# Reshaping a minibinder against a RelE/StbE toxin

The binder covers a face of the target where β-strands present hydrophobic side chains, bordered by charged loops and helices. The target is a type II toxin-antitoxin system mRNA interferase toxin of the RelE/StbE family, from Bdellovibrionota, and the binder has 63 residues and three helices.

Target sequence: MYKVLETKDVRKSLKKIPVEIQRKYKAWISAVQNGGSENLINFAGFKDKALKGKLRECRASRLNIQYRVIYTEDKMVKEIIVVSVTTHKYEEVIR

Starting binder: MEREELDRIAGFLSPEALELITRLVIREYDGDDADGPPLTSAERREAEEALRAFIRLWREARA

In silico complex, binder last:
Amino acid sequence: MYKVLETKDVRKSLKKIPVEIQRKYKAWISAVQNGGSENLINFAGFKDKALKGKLRECRASRLNIQYRVIYTEDKMVKEIIVVSVTTHKYEEVIR
Amino acid sequence: MEREELDRIAGFLSPEALELITRLVIREYDGDDADGPPLTSAERREAEEALRAFIRLWREARA
Repeated sequence: MYKVLETKDVRKSLKKIPVEIQRKYKAWISAVQNGGSENLINFAGFKDKALKGKLRECRASRLNIQYRVIYTEDKMVKEIIVVSVTTHKYEEVIR
Repeated sequence: MEREELDRIAGFLSPEALELITRLVIREYDGDDADGPPLTSAERREAEEALRAFIRLWREARA
């Protein structure tokens, strides 16, 4: 239903994360394909949030305590772009 | 939209801009639990401008 696209950098990042996180990401993908960000409310573990203000076009979910999925969503055309999948630890984000 | 077009649009995001966007979003997401130093005013502005430009290009590409 929703088309989920990943930037080139995201595709590279996904190859480097632990397999257990890759599994959580695939579950996240399936959830948003089937109804966009609104479907994530049915999966409380992802703790999906809309950001506010000038970031209001962005949302973020967690895959676990360490990993975040940063994405933007257009409900009119049912598209999601994953902009970043990364650890929330500051030193690792810089790398 | 197609993958090649997304990759072209994402190419306008420098690695530095993407890093700032990522830091900004994670700090807003984690709130009180955020790790690392906050962004400076200049860094926040750069991140916000880069993100809005990316989204504008994405929206224009599908029109």

All structures here are predicted, and every outcome is computed from them rather than measured. Substitutions always refer to the binder, and each candidate is built on the running best, initially the starting design.

## 1. R3→S + L6→N

In helix 1, R3 lies against the like-charged target R11, and L6 nestles among target L5, E6, T7 and I81. The candidate ranks worse. S3 has no steady partner, N6 only hydrogen-bonds to the target E6 backbone, and binder M1 loses its hold. Losing leucine's nonpolar contact is a likely cost.

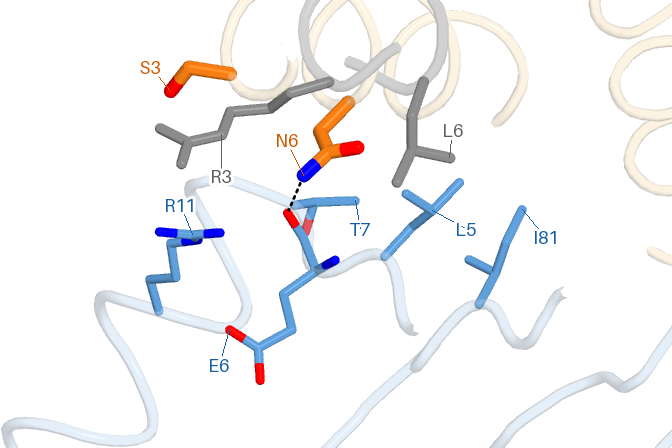
L6→N and R3→S near target L5, E6, T7, R11 and I81, with old side chains gray, new ones orange and target residues blue. Throughout, dashed lines are the polar contacts of just the one model drawn; the text goes by what most predictions agree on, which may be fewer bonds.

## 2. R23→E + L24→S

In helix 2, R23 rests on target Y90 and L24 on target L55. Predicted affinity is essentially unchanged, and the starting design stays. E23 loses its contact and S24 only grazes L55, suggesting that neither original contact is essential.

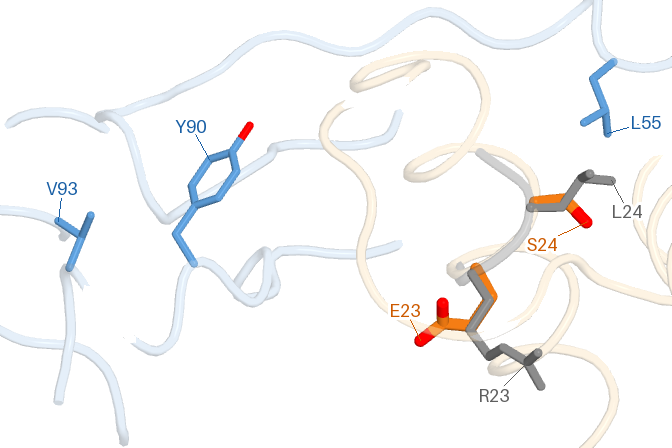
L24→S and R23→E near target L55, Y90 and V93.

## 3. E19→R + W58→N

E19 in helix 2 has no steady partner, while W58 in helix 3 spans target T72, E73, D74, E79 and I81, hydrogen-bonding to E79. Predicted affinity rises, making this the running best. R19 is also unengaged, and N58 touches only I81. Tryptophan may be too bulky for this acidic edge, but the contacts do not explain the gain.

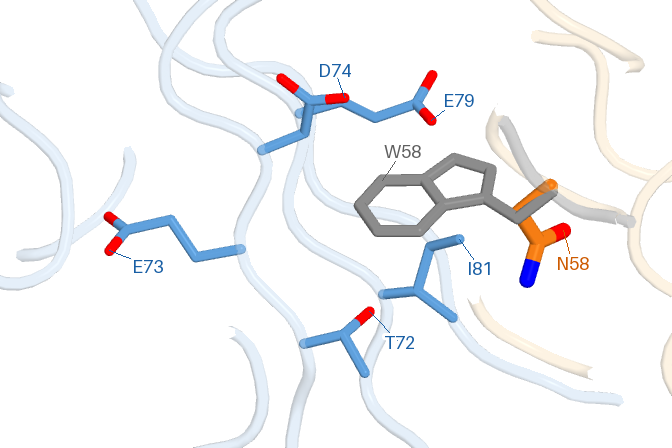
W58→N beside target T72, E73, D74, E79 and I81.

## 4. R3→E + A10→T

In helix 1, R3 meets target R11 and A10 sits against target T7. The predicted effect is negative. E3 forms a salt bridge with R11 and a hydrogen bond to the backbone of target E6, but approaches that residue's negative charge. T10 scarcely reaches T7. Repulsion or the poorer fit may outweigh the new bonds.

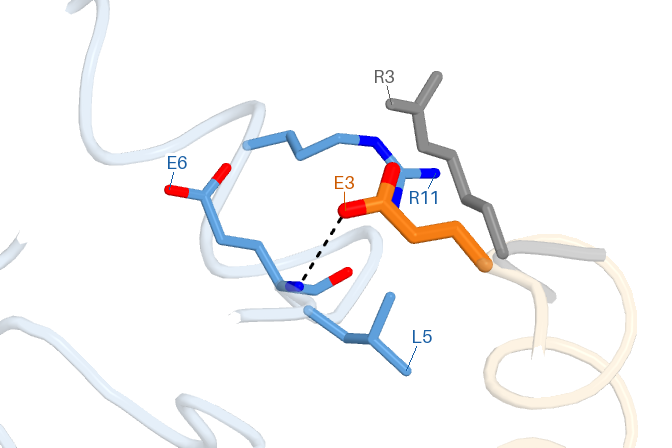
R3→E among target L5, E6 and R11.

## 5. E28→K + D30→N + A34→I + L51→R

In helix 2, E28 touches target L51, and D30 forms a salt bridge with target R68 and a hydrogen bond with target H88. Loop residue A34 grazes H88, and the binder's own L51, in helix 3, meets target L55 and C58.

This candidate ranks far worse. It cannot be placed reliably on the target, so its contacts are unknown. Neutralizing D30 and pushing a charge into a hydrophobic patch are both plausible causes.

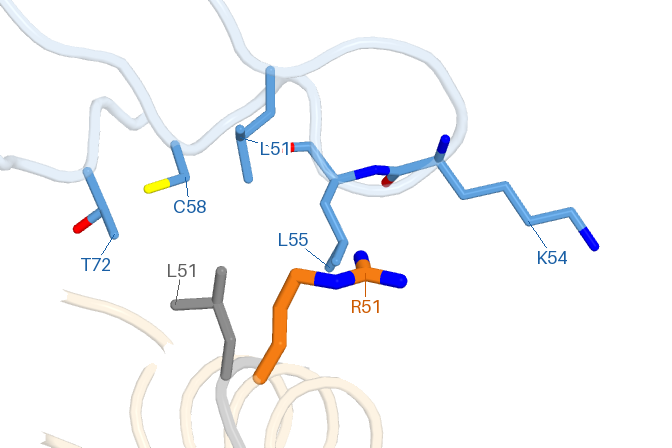
Binder L51→R, laid onto the earlier design's pose, near target L51, K54, L55, C58 and T72.

## 6. M1→A + E48→Y + I55→N + R62→Y

M1 contacts target K3, L5 and E79. Along helix 3, E48 touches target L55, I55 meets target E57 and T72, and R62 forms salt bridges with target D74 and E79. Predicted affinity falls sharply.

The binder shifts, leaving A1 and Y62 without steady partners. Y48 lies against target K54 and L55, and N55 hydrogen-bonds to E57. No single substitution can be blamed.

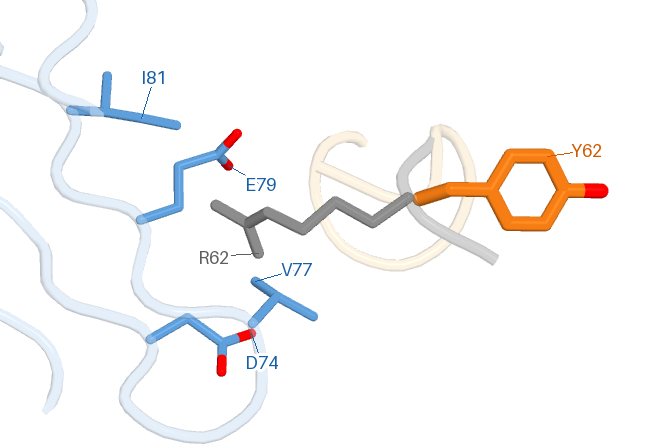
R62→Y near target D74, V77, E79 and I81.

## 7. D30→G + D35→N

D30 engages target R68 and H88, while D35, in the following loop, lies along target H88, K89 and Y90. By the model, this candidate is far less likely to bind. N35 hydrogen-bonds to the backbone of H88 and Y90, but G30 holds nothing. The missing carboxylate beside R68 is the likelier cause.

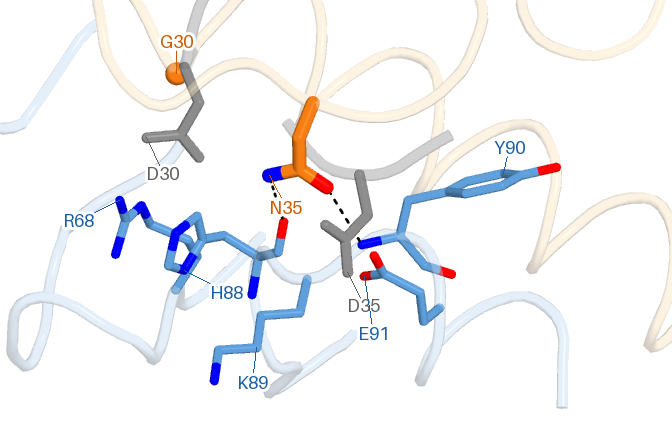
D35→N and D30→G near target R68, H88, K89 and Y90.

## 8. D33→L + I55→L

Loop residue D33 brushes target H88 and K89, and I55 contacts target E57 and T72. The predicted effect is neutral, and neither substitution is kept. Binder L33 remains peripheral, while binder L55 retains both partners, as might be expected of a similar nonpolar side chain.

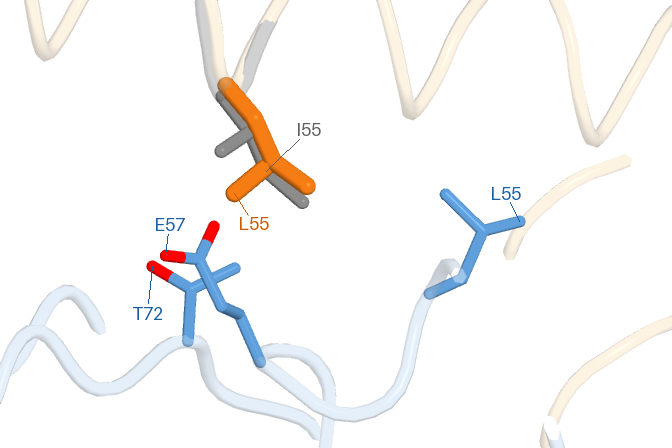
Binder I55→L beside target L55, E57 and T72.

## 9. R3→V + I26→P + E28→N + D30→S

R3 touches target R11. In helix 2, I26 meets target I70 and H88, E28 meets target L51, and D30 pairs with target R68. The set is predicted to destabilize the complex greatly.

P26 and N28 lack steady contacts, and V3 and S30 make only glancing ones. Proline, which cannot donate a backbone hydrogen bond, may disturb the helix and compound the loss of the salt bridge.

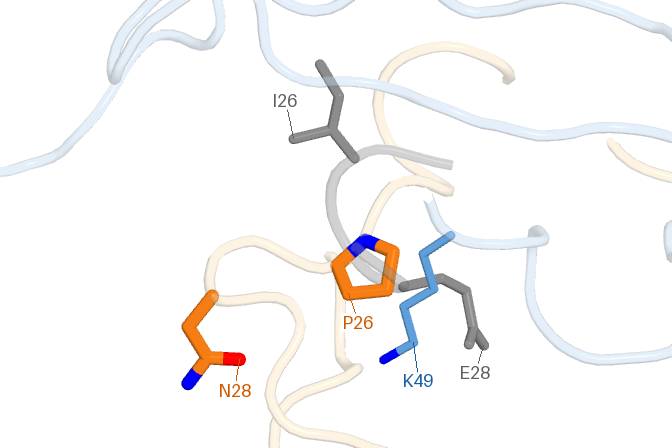
I26→P and E28→N with target K49, the old binder laid onto the new pose.

## 10. E2→D + D7→L + I55→S + N58→R

E2 and D7 form salt bridges with target K3 and R11, respectively. I55 touches target E57 and T72, and N58 touches target I81. The candidate ranks far worse.

Both bridges vanish, along with contacts from binder M1. S55 hydrogen-bonds to E57, and R58 to T72 and the target E79 backbone, but these bonds apparently cannot offset the losses.

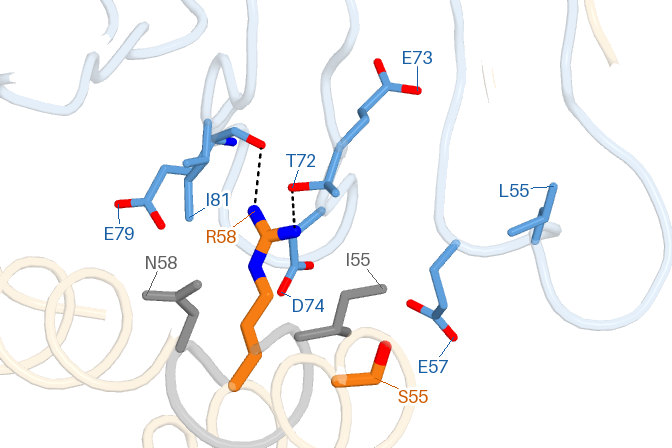
N58→R and I55→S near target E57, T72, D74, E79 and I81.

## 11. E28→D + R62→S

E28 rests against target L51, while R62 touches target V77 and pairs with target D74 and E79. The substitutions are predicted to stabilize the complex, and both enter the running best.

D28 keeps L51 and adds a salt bridge and a backbone hydrogen bond with target K52. S62 hydrogen-bonds to E79. Either could supply the gain, and the R62 salt bridges appear dispensable.

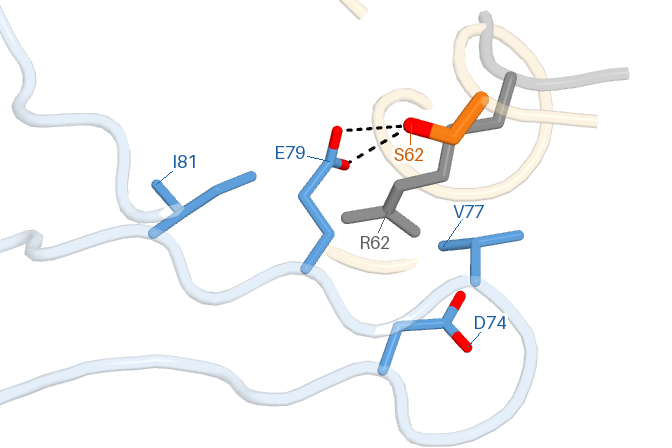
R62→S near target D74, V77, E79 and I81.

## 12. I26→L + D28→L + E46→I + N58→R

I26 contacts target I70 and H88, D28 target L51 and K52, and N58 target I81. E46 in helix 3 has no steady partner. The predicted effect is strongly negative.

L26 trades H88 for target R68, L28 keeps only L51, and I46 stays unengaged. R58 again spreads over the strand edge around target T72. Altered shape at position 26 or renewed bulk at 58 may be responsible.

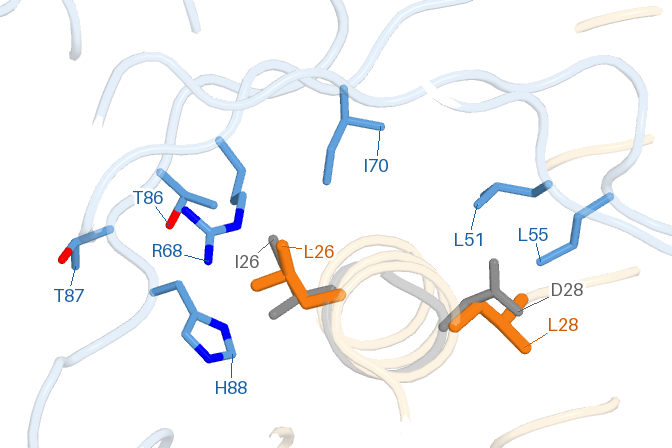
I26→L and D28→L near target L51, R68, I70 and H88.

## 13. R3→Q + L51→F

R3 adjoins target R11, and binder L51 sits on target L55 and C58. Predicted affinity falls. Q3 hydrogen-bonds to the target E6 backbone, and F51 keeps both partners while adding target T72. The ring may fit less well than leucine, though the contacts show no clear defect.

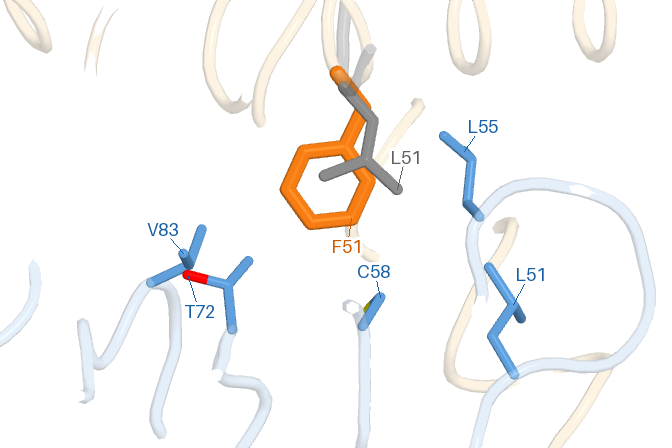
Binder L51→F among target L51, L55, C58, T72 and V83.

## 14. R3→Q + L18→F + T22→I + D28→L

R3 lies beside target R11. In helix 2, L18 touches target D9, T22 target I70, and D28 target L51 and K52. This candidate ranks better and becomes the running best.

F18 adds target V83, and I22 adds target S84 and V93. Q3 bonds to the target E6 backbone, and L28 gives up K52. Since Q3 and L28 also occur in lower-ranking candidates, fuller hydrophobic contact at 18 and 22 is a reasonable explanation, though neither is tested alone.

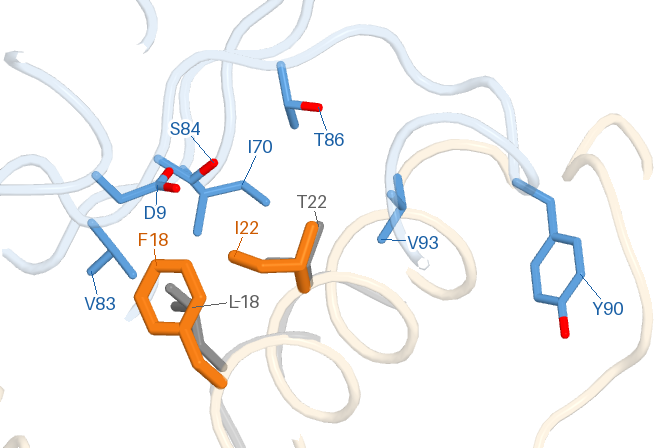
T22→I and L18→F near target D9, I70, V83, S84 and V93.

## 15. I22→A + E48→Y

I22 fits among target I70, S84 and V93, whereas E48 now only skims target L55. Predicted affinity falls steeply. Y48 settles on L55, but A22 hardly reaches the strands, and binder F18, R19 and V25 each lose a contact. A gap at 22 is plausible, although Y48 also appears in candidate 6 and may contribute.

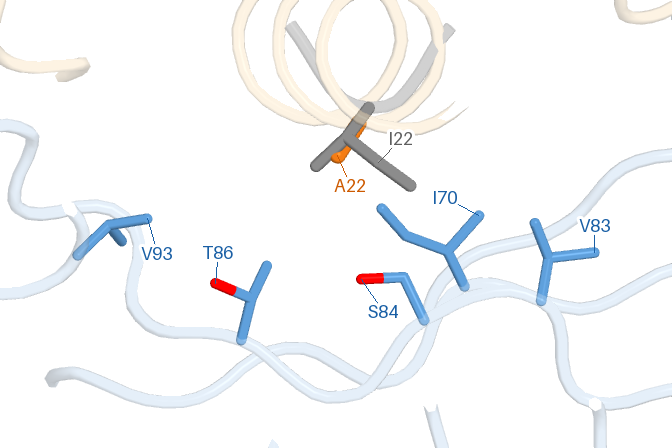
I22→A over target I70, V83, S84, T86 and V93.

## 16. R19→E + D35→G

R19 now touches target I94, and D35 has a salt bridge to target K89 and a hydrogen bond to the target Y90 backbone. The model makes this candidate less likely to bind. E19 disengages and G35 merely brushes Y90, probably loosening the hold on the target's C-terminal segment.

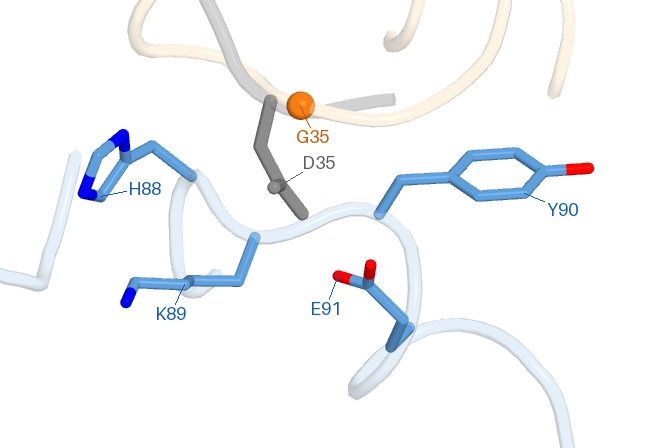
D35→G beside target H88, K89, Y90 and E91.

## 17. I26→Q + Y29→W

I26 contacts target I70 and H88. Nearby, Y29 hydrogen-bonds to the target K47 backbone and sits among target K49, A60, S61, R62 and R68. The pair ranks worse.

Q26 bonds to the target T87 backbone but leaves I70. W29 occupies much the same site, bonding to the backbone of A60 instead of K47, and binder D30 loses its hydrogen bond to H88. The new polar contacts seem a poor exchange for the original fit.

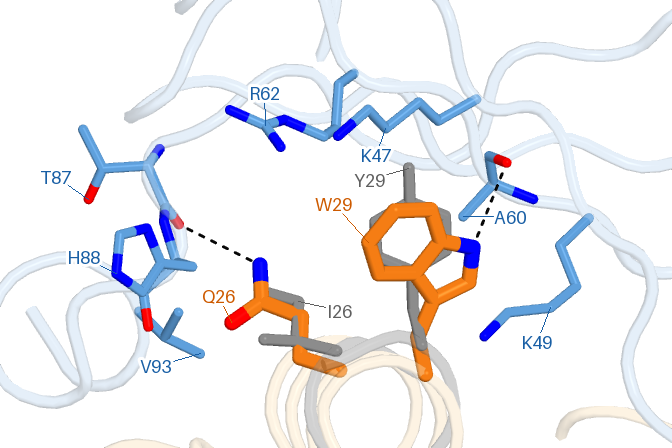
Y29→W and I26→Q near target K47, K49, A60, R62, T87 and H88.

## The resulting design

Candidate 14 is the overall best, ranking far better than the start, with a confidently predicted interface. It carries R3→Q + L18→F + E19→R + T22→I + E28→L + W58→N + R62→S.

Final binder: MEQEELDRIAGFLSPEAFRLIIRLVIRLYDGDDADGPPLTSAERREAEEALRAFIRLNREASA

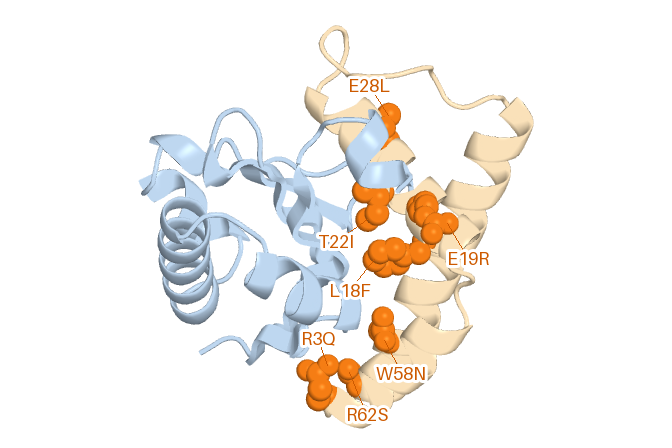
The final complex, with the target pale blue, the binder pale orange and side chains that differ from the start as orange spheres.

## What this target wants

Every candidate combines substitutions, so preferences at single positions are inferences. The predictions favor a hydrophobic face on helix 2, with F18, I22, V25 and I26 covering the region around target I70, V83 and V93. Beside it, they favor tyrosine at 29 and aspartate at 30, facing target R68. Every candidate that replaces D30 ranks far worse.

Around this core, the predictions favor leucine at 6 against target L5 and I81, and aspartates at 7 and 35 opposite target R11 and K89. Helix 3 does best with aliphatic side chains at 51 and 55 and small polar ones at 58 and 62.

They disfavor alanine at 22, proline or glutamine at 26, glycine at 30 or 35, arginine or phenylalanine at 51, polar residues at 55, and bulk at 58. Extra hydrogen bonds or salt bridges at the rim do not reliably raise predicted affinity.